Substitutions in a nanobody directed at ribosome-binding factor A

Target, bacterial ribosome-binding factor A: MESNRQKKISKILQQDLADILQGAARKGGLKGIIISVSKVSVTTDLSIAKVYLSVFPSGKADEILAGIKANTPLIKHEVSQRTKNQLRRTPNFMFFIDDSLDYIEKIDKSLKGIDNPINP

Starting nanobody, numbered sequentially along the chain: EVQLVESGGGVVQPGRSLRLSCAASGFPITFFPMHWVRQAPGKGLEWIGNIGMFDSTVYNPSLKSLVTISRDDSTNTLYLQMNSLRAEDTAIYYCARSKTLSTPPRLFDYWGKGTLVTVSS

Co-folded model of the target and the binder:
């Protein structure tokens, strides 16, 4: 069960990360690629933030995730500058792909007989 | 497929400036740490610097005042501006991609073929 402080920090980070990553995608000229933050989950001790990303189209998700992971220290620094009046310490980030959309697509294909889903 | 192609090398007089290009394909250059590395004749690799997300640059301290790394995200191209060229700047210049900002050069995962710069009167 998340505390009120965990919920508050999660909302702050979700907003800041969405702005930062969308800005990087626009500056990078990533035509037709949308990056959003679907969820942020902060640990009880507030040291780690698990960041779940949604990337459209889904075929680009793995490469975009790899790039975001490659730049984690820069992303953490950017967040810390934006939140310095709200947080004493910025958590360490772990990034994941939220594959909820891909899961729905796999179910739809399985119902149509196009693809047989394997355990997620 | 990931490809890196350097260009802009050639013979240049001492004291002149030169800009090298690295055309990247198969990945968005904005989202990956990109590096310039050079190798002078008979010498080992010398790291020049990198550029990461948000245009964050880090340079080899011995070269910091002489070089500038930039990129054009719309053309997916990395640049190296070199000023006040000297004979010791004669080298093959490579661009490379790394998995992290702190990855050492021997572990860079993609390299270009290099472009030769000769500084000669």
């Amino acid at each position: 069960m998340e505390s009120n402080r965990q919920k508050k920090i999660s909302k702050i980070l979700q907003q800041d990360l969405a702005d930062i990553l969308q800005g990087a995608a626009r500056k990078g000229g990533l035509k037709g690629i949308i990056i959003s933050v679907s969820k942020v989950s902060v640990t009880t001790d507030l040291s780690i933030a698990k960041v779940y990303l949604s990337v459209f189209p889904s075929g680009k998700a793995d490469e975009i995730l790899a790039g975001i992971k490659a730049n984690t220290p820069l992303i953490k620094h950017e967040v810390s500058q934006r939140t310095k009046n709200q947080l004493r310490r910025t958590p360490n980030f772990m990034f994941f792909i939220d594959d909820s959309l891909d899961y729905i697509e796999k179910i739809d294909k399985s119902l149509k007989g196009i693809d047989n889903p394997i355990n997620p | 497929e990931v490809q890196l192609v350097e260009s802009g090398g050639g013979v240049v007089q001492p004291g002149r400036s030169l800009r090298l290009s690295c055309a990247a394909s198969g990945f968005p250059i904005t989202f990956f740490p990109m590096h310039w590395v050079r190798q002078a004749p008979g010498k080992g690799l010398e790291w020049i610097g990198n550029i990461g997300m948000f245009d964050s640059t880090v340079y080899n301290p011995s070269l910091k005042s002489l070089v500038t790394i930039s990129r054009d995200d719309s053309t997916n191209t990395l640049y190296l501006q070199m000023n006040s060229l000297r004979a010791e700047d004669t080298a093959i210049y490579y661009c490379a991609r790394s998995k992290t900002l702190s990855t050492p050069p021997r572990l860079f995962d993609y390299w270009g073929k290099g472009t030769l710069v000769t500084v000669s009167s």

All structures and binding effects described here are model predictions, not experimental findings.

The first variant carries K99L in the binder's CDR3, where the lysine only grazes target A70. The substitution is expected to weaken the complex, and the starting design remains the incumbent. The variant has no reliable modelled pose, and so faint a contact does not explain the loss. The lysine's charge or polarity may help to support the loop.

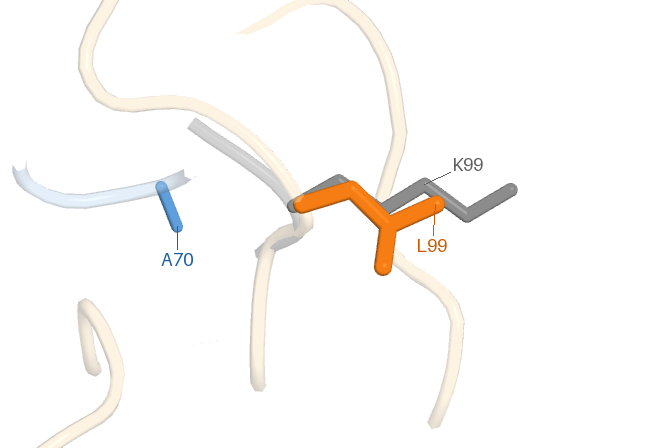
K99L is shown with target A70, with the old side chain in gray, the new one in orange and the target residue in blue. Here and below, any dashes link polar atoms that lie close in one sampled model; the description keeps to bonds found in a majority of the models.

F54A+T100F replaces a CDR2 phenylalanine lying against target I20, L74 and I75, and a CDR3 threonine that brushes target A70. Where both substitutions are made, predicted affinity falls steeply, and neither is kept. The variant cannot be placed on the target with confidence. Alanine would probably leave a hydrophobic patch between helices uncovered, but the added bulk at binder position 100 could also contribute.

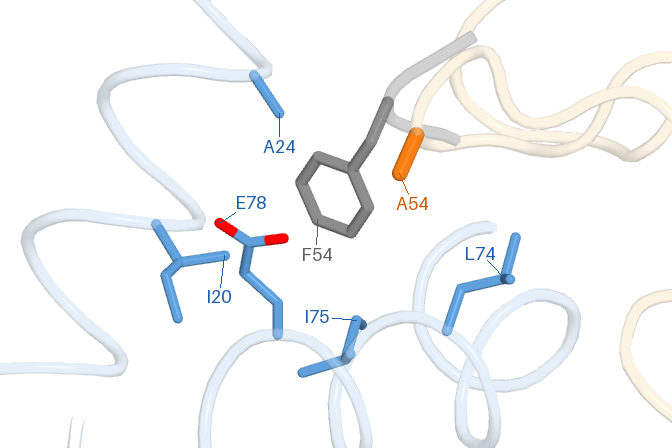
F54A, with the variant laid onto the earlier design's pose, is shown with target I20, A24, L74, I75 and E78.

G52A adds a methyl group to a CDR2 glycine in marginal contact with target N71 and L74. Checked in silico, it looks like an improvement, and the variant becomes the incumbent. Alanine touches the same residues just as lightly, so the contacts do not explain the gain. It may restrict the backbone and steady the loop that presents binder M53 and F54.

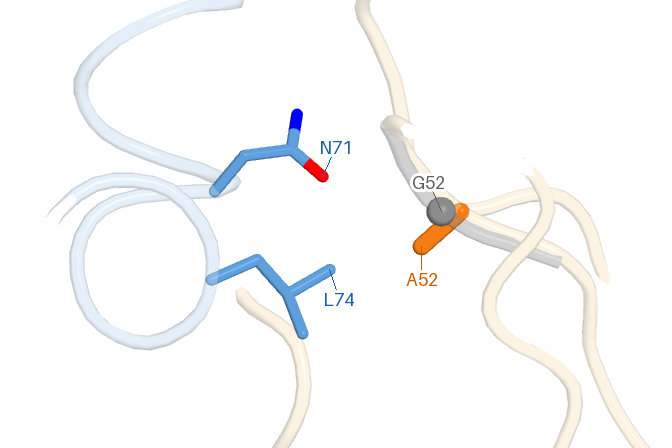
G52A is shown with target N71 and L74.

F32H+K99Y changes a CDR1 phenylalanine resting on target A66 and G67, together with the CDR3 lysine near target A70. Given this pair, the variant is expected to fall far short of the incumbent in binding, and it is set aside. No dependable pose emerges. The small target residues offer a flat stretch of helix that plausibly suits phenylalanine better than the more polar histidine, although the effect of K99Y cannot be separated out.

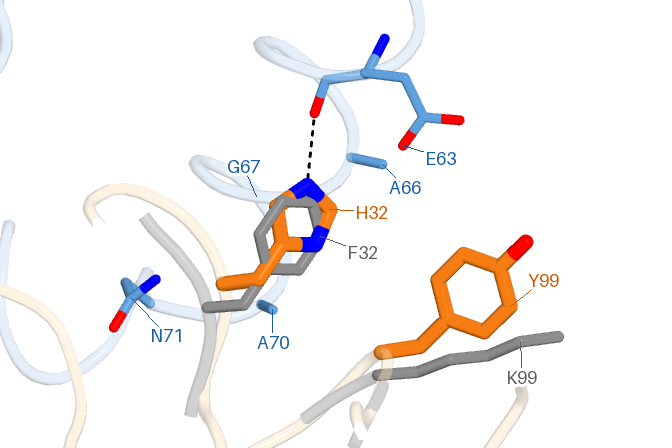
F32H+K99Y is shown with target E63, A66, G67, A70 and N71.

K99L+L101T alters the same lysine beside target A70 and a CDR3 leucine that sits against target P73 and L74. The pair is expected to weaken the complex greatly, and the incumbent stands. The new contacts are uncertain. K99L alone costs less in the starting design, which suggests that exchanging binder L101 for a shorter, polar residue adds a penalty by removing hydrophobic contact.

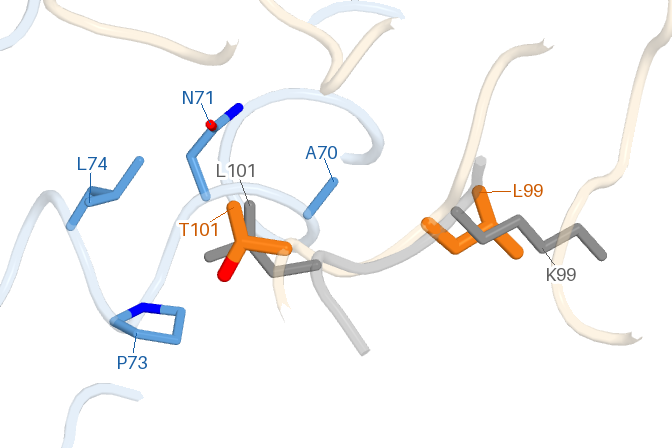
K99L+L101T is shown with target A70, N71, P73 and L74.

F31Q+A52K spans CDR1 and CDR2. Binder F31 nestles among target A24, A25, L30, I35, I64 and I68 and makes a backbone hydrogen bond to target N71, while binder A52 skims target N71 and L74. Where the pair is introduced, modelled affinity drops sharply, and the variant is discarded. Its binding geometry is unresolved. Glutamine may be too polar for this hydrophobic pocket, lysine may be too large for position 52, or both.

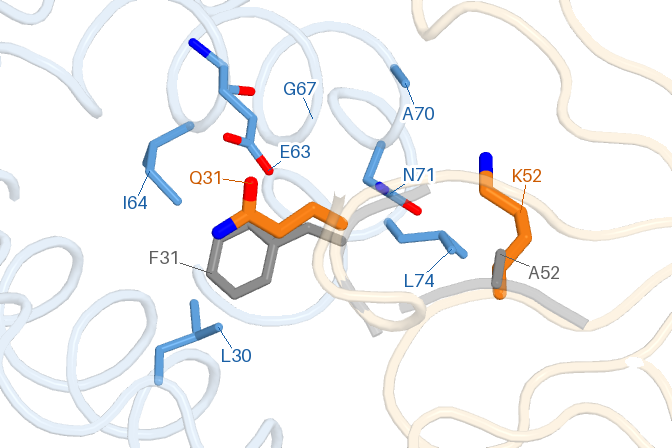
F31Q+A52K, laid onto the earlier design's pose, is shown with target L30, E63, I64, G67, A70, N71 and L74.

F54M replaces the CDR2 ring that, in the incumbent, contacts target I20, L74, I75 and E78. Assessed computationally, it looks like a downgrade and is not carried forward. Methionine retains target I20, L74 and E78 but loses I75. A flexible chain probably fills this site less completely than a broad, rigid ring, a reading consistent with the result for F54A+T100F.

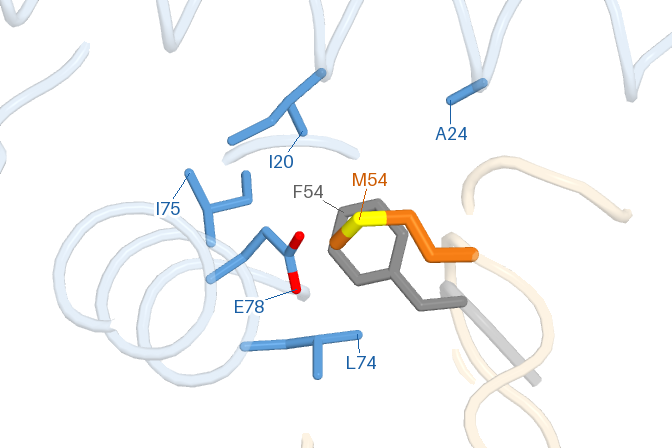
F54M is shown with target I20, A24, L74, I75 and E78.

P28Y+T30L changes CDR1, where binder P28 touches target L30 and binder T30 touches target G28. Given these substitutions, the variant is expected to surpass the incumbent in binding, and both are retained alongside G52A. Binder Y28 reaches target L30, I33, K60 and E63 and forms a backbone hydrogen bond to E63. The binder's new L30 meets the target's L30 instead of G28, while binder F31 loses its packing with target A24 and I68. Broader coverage of the target's hydrophobic loop probably outweighs those losses, but neither substitution can be credited alone.

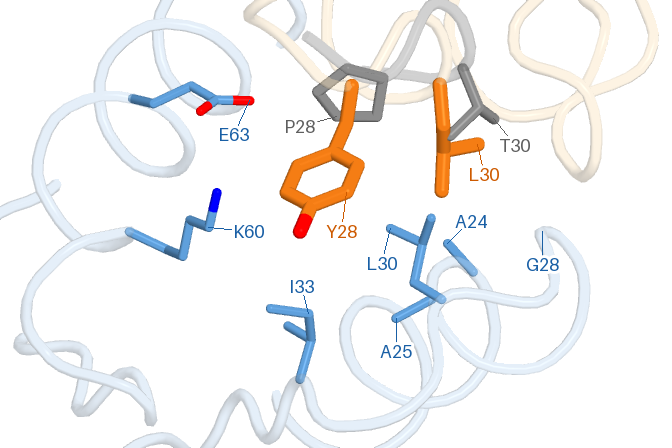
P28Y+T30L is shown with target A24, A25, G28, L30, I33, K60 and E63.

F32Q+L101T removes the CDR1 ring lying over target E63, A66 and G67 and the CDR3 leucine contacting target N71, P73 and L74. The combination is expected to weaken the complex severely, leaving the incumbent in place. Modelling gives no trustworthy arrangement of the two proteins. Both substitutions trade hydrophobic side chains for polar ones, so lost packing at either site could be responsible.

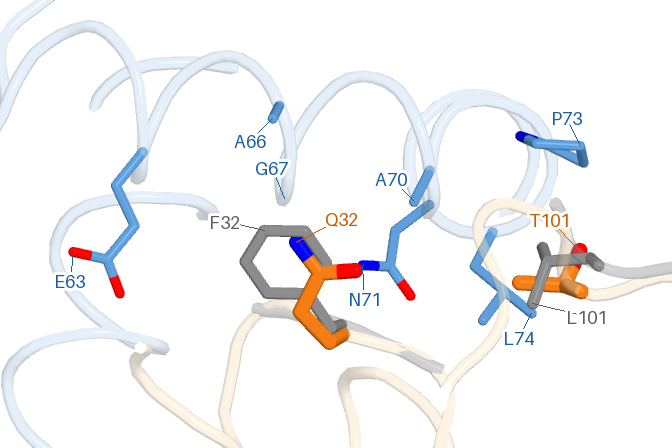
F32Q+L101T is shown with target E63, A66, G67, A70, N71, P73 and L74.

P33Q+L101T replaces the CDR1 proline that rests on target A70, along with the leucine at target N71, P73 and L74. Where these changes are made, predicted affinity declines by a wide margin, and they are dropped. The new side chains cannot be located reliably. Beyond any cost of losing the leucine, removing proline may loosen the backbone next to binder F31 and F32.

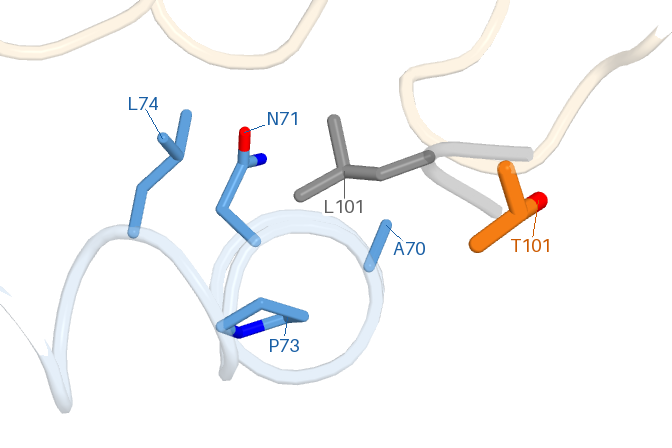
L101T is shown with target A70, N71, P73 and L74.

S56N changes a CDR2 serine in contact with target L74. Evaluated in silico, it looks about neutral, so the incumbent keeps serine. Asparagine maintains the same contact, which suggests that this position accepts either small polar side chain without gaining from the amide.

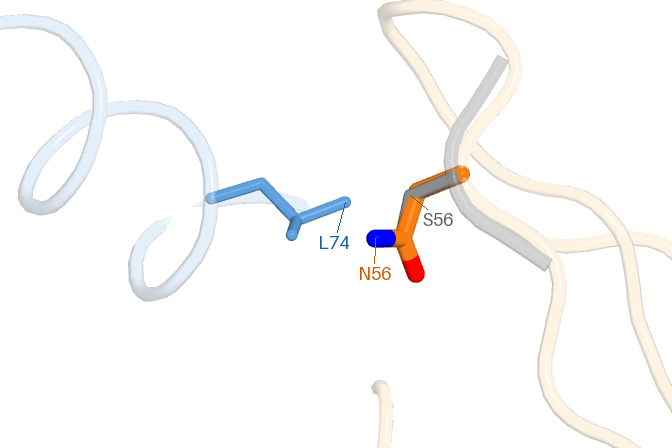
S56N is shown with target L74.

P33N+L101S again replaces the binder proline on target A70 and the binder leucine on target N71, P73 and L74. Given this pair, the variant is expected to bind far less well than the incumbent and is not adopted. No pose is well supported. The result fits a preference for nonpolar contact along this helical surface, although neither position is tested alone.

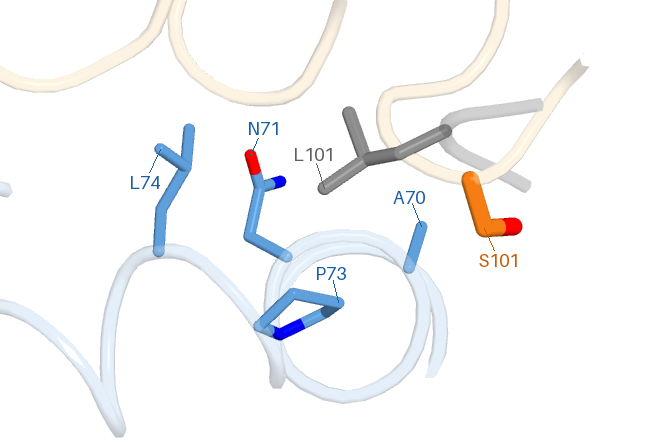
L101S is shown with target A70, N71, P73 and L74.

P104D replaces a CDR3 proline that has no persistent contact with the target. The substitution is expected to strengthen the complex, and it joins G52A, P28Y and T30L in the new incumbent. Aspartate also makes no lasting contact, so direct interactions do not account for the gain. A change in loop conformation or longer-range electrostatics is possible.

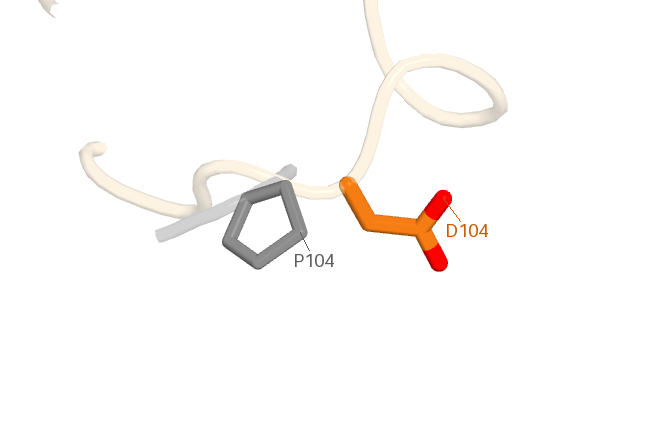
P104D is shown, with no target residue near enough to be drawn.

F27K+M53Y changes a CDR1 phenylalanine lying against target E63 and a CDR2 methionine that meets target N71 through both packing and a backbone hydrogen bond. Where the two are substituted, computed affinity falls heavily, and the incumbent is unchanged. Binder K27 scarcely reaches target E63, and binder Y28 loses its backbone hydrogen bond to that residue. Binder Y53 keeps the bond to target N71, contacts target A24, I68, N71, L74 and I75, and hydrogen bonds to the backbone of target G67. Disruption of CDR1 may outweigh these additions, or the tyrosine may crowd the interface. In either case, more contacts need not mean tighter predicted binding.

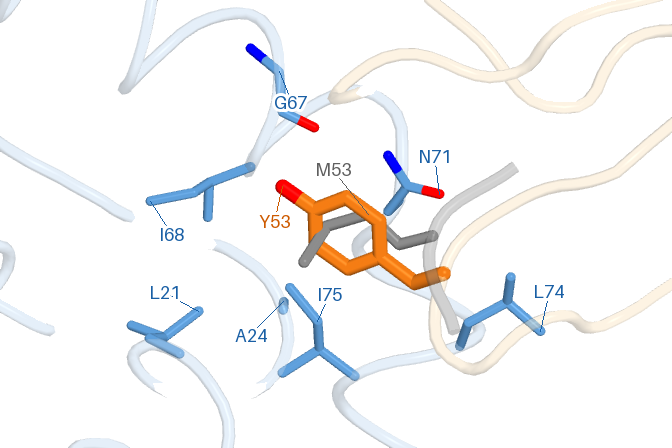
M53Y is shown with target L21, A24, G67, I68, N71, L74 and I75.

G26A adds a methyl group to a CDR1 glycine that only brushes target E63. Checked in silico, it appears to make little difference, and glycine is retained. Alanine's contact with E63 is equally faint, probably because the position lies at the rim of the interface.

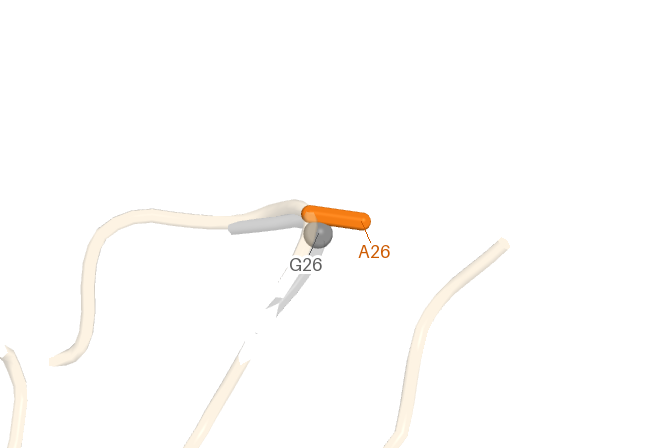
G26A is shown, with no target residue near enough to be drawn.

The best design overall carries P28Y+T30L+G52A+P104D. It is predicted to bind far better than the starting nanobody, and its interface is modelled with confidence.

Its sequence is: EVQLVESGGGVVQPGRSLRLSCAASGFYILFFPMHWVRQAPGKGLEWIGNIAMFDSTVYNPSLKSLVTISRDDSTNTLYLQMNSLRAEDTAIYYCARSKTLSTDPRLFDYWGKGTLVTVSS

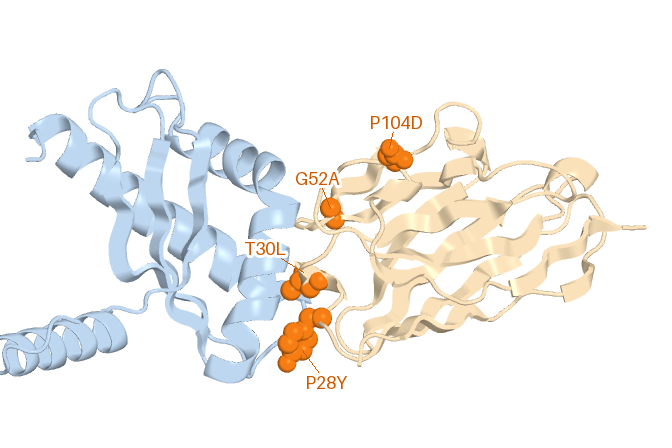
The whole final complex is shown with the target in pale blue, the binder in pale orange and the side chains that differ from the start as orange spheres.

Against this target, the predictions favor aromatic and aliphatic side chains spread over the helices and the adjoining loop. In CDR1, binder F31 engages target L30, I35 and I64, binder F27, F32 and P33 follow the helix from target E63 to A70, and binder Y28 and L30, favored as a pair, cover the loop around target L30. Binder F54 is preferred to methionine at target I20, L74 and I75, and binder L101 supplies nonpolar contact with target P73 and L74. The modelled polar anchors are backbone hydrogen bonds from binder F31 and M53 to target N71 and from binder Y28 to target E63, plus a salt bridge from binder D55 to target K27 that no variant tests.

The predictions also favor alanine at binder position 52, lysine at 99 and aspartate at 104, despite little or no direct contact, and they tolerate modest changes at 26 and 56. They argue against polar replacements at binder positions 27, 31, 32, 33 and 101 and against bulkier residues at 52, 53 and 100, with the caution that this evidence comes entirely from paired substitutions.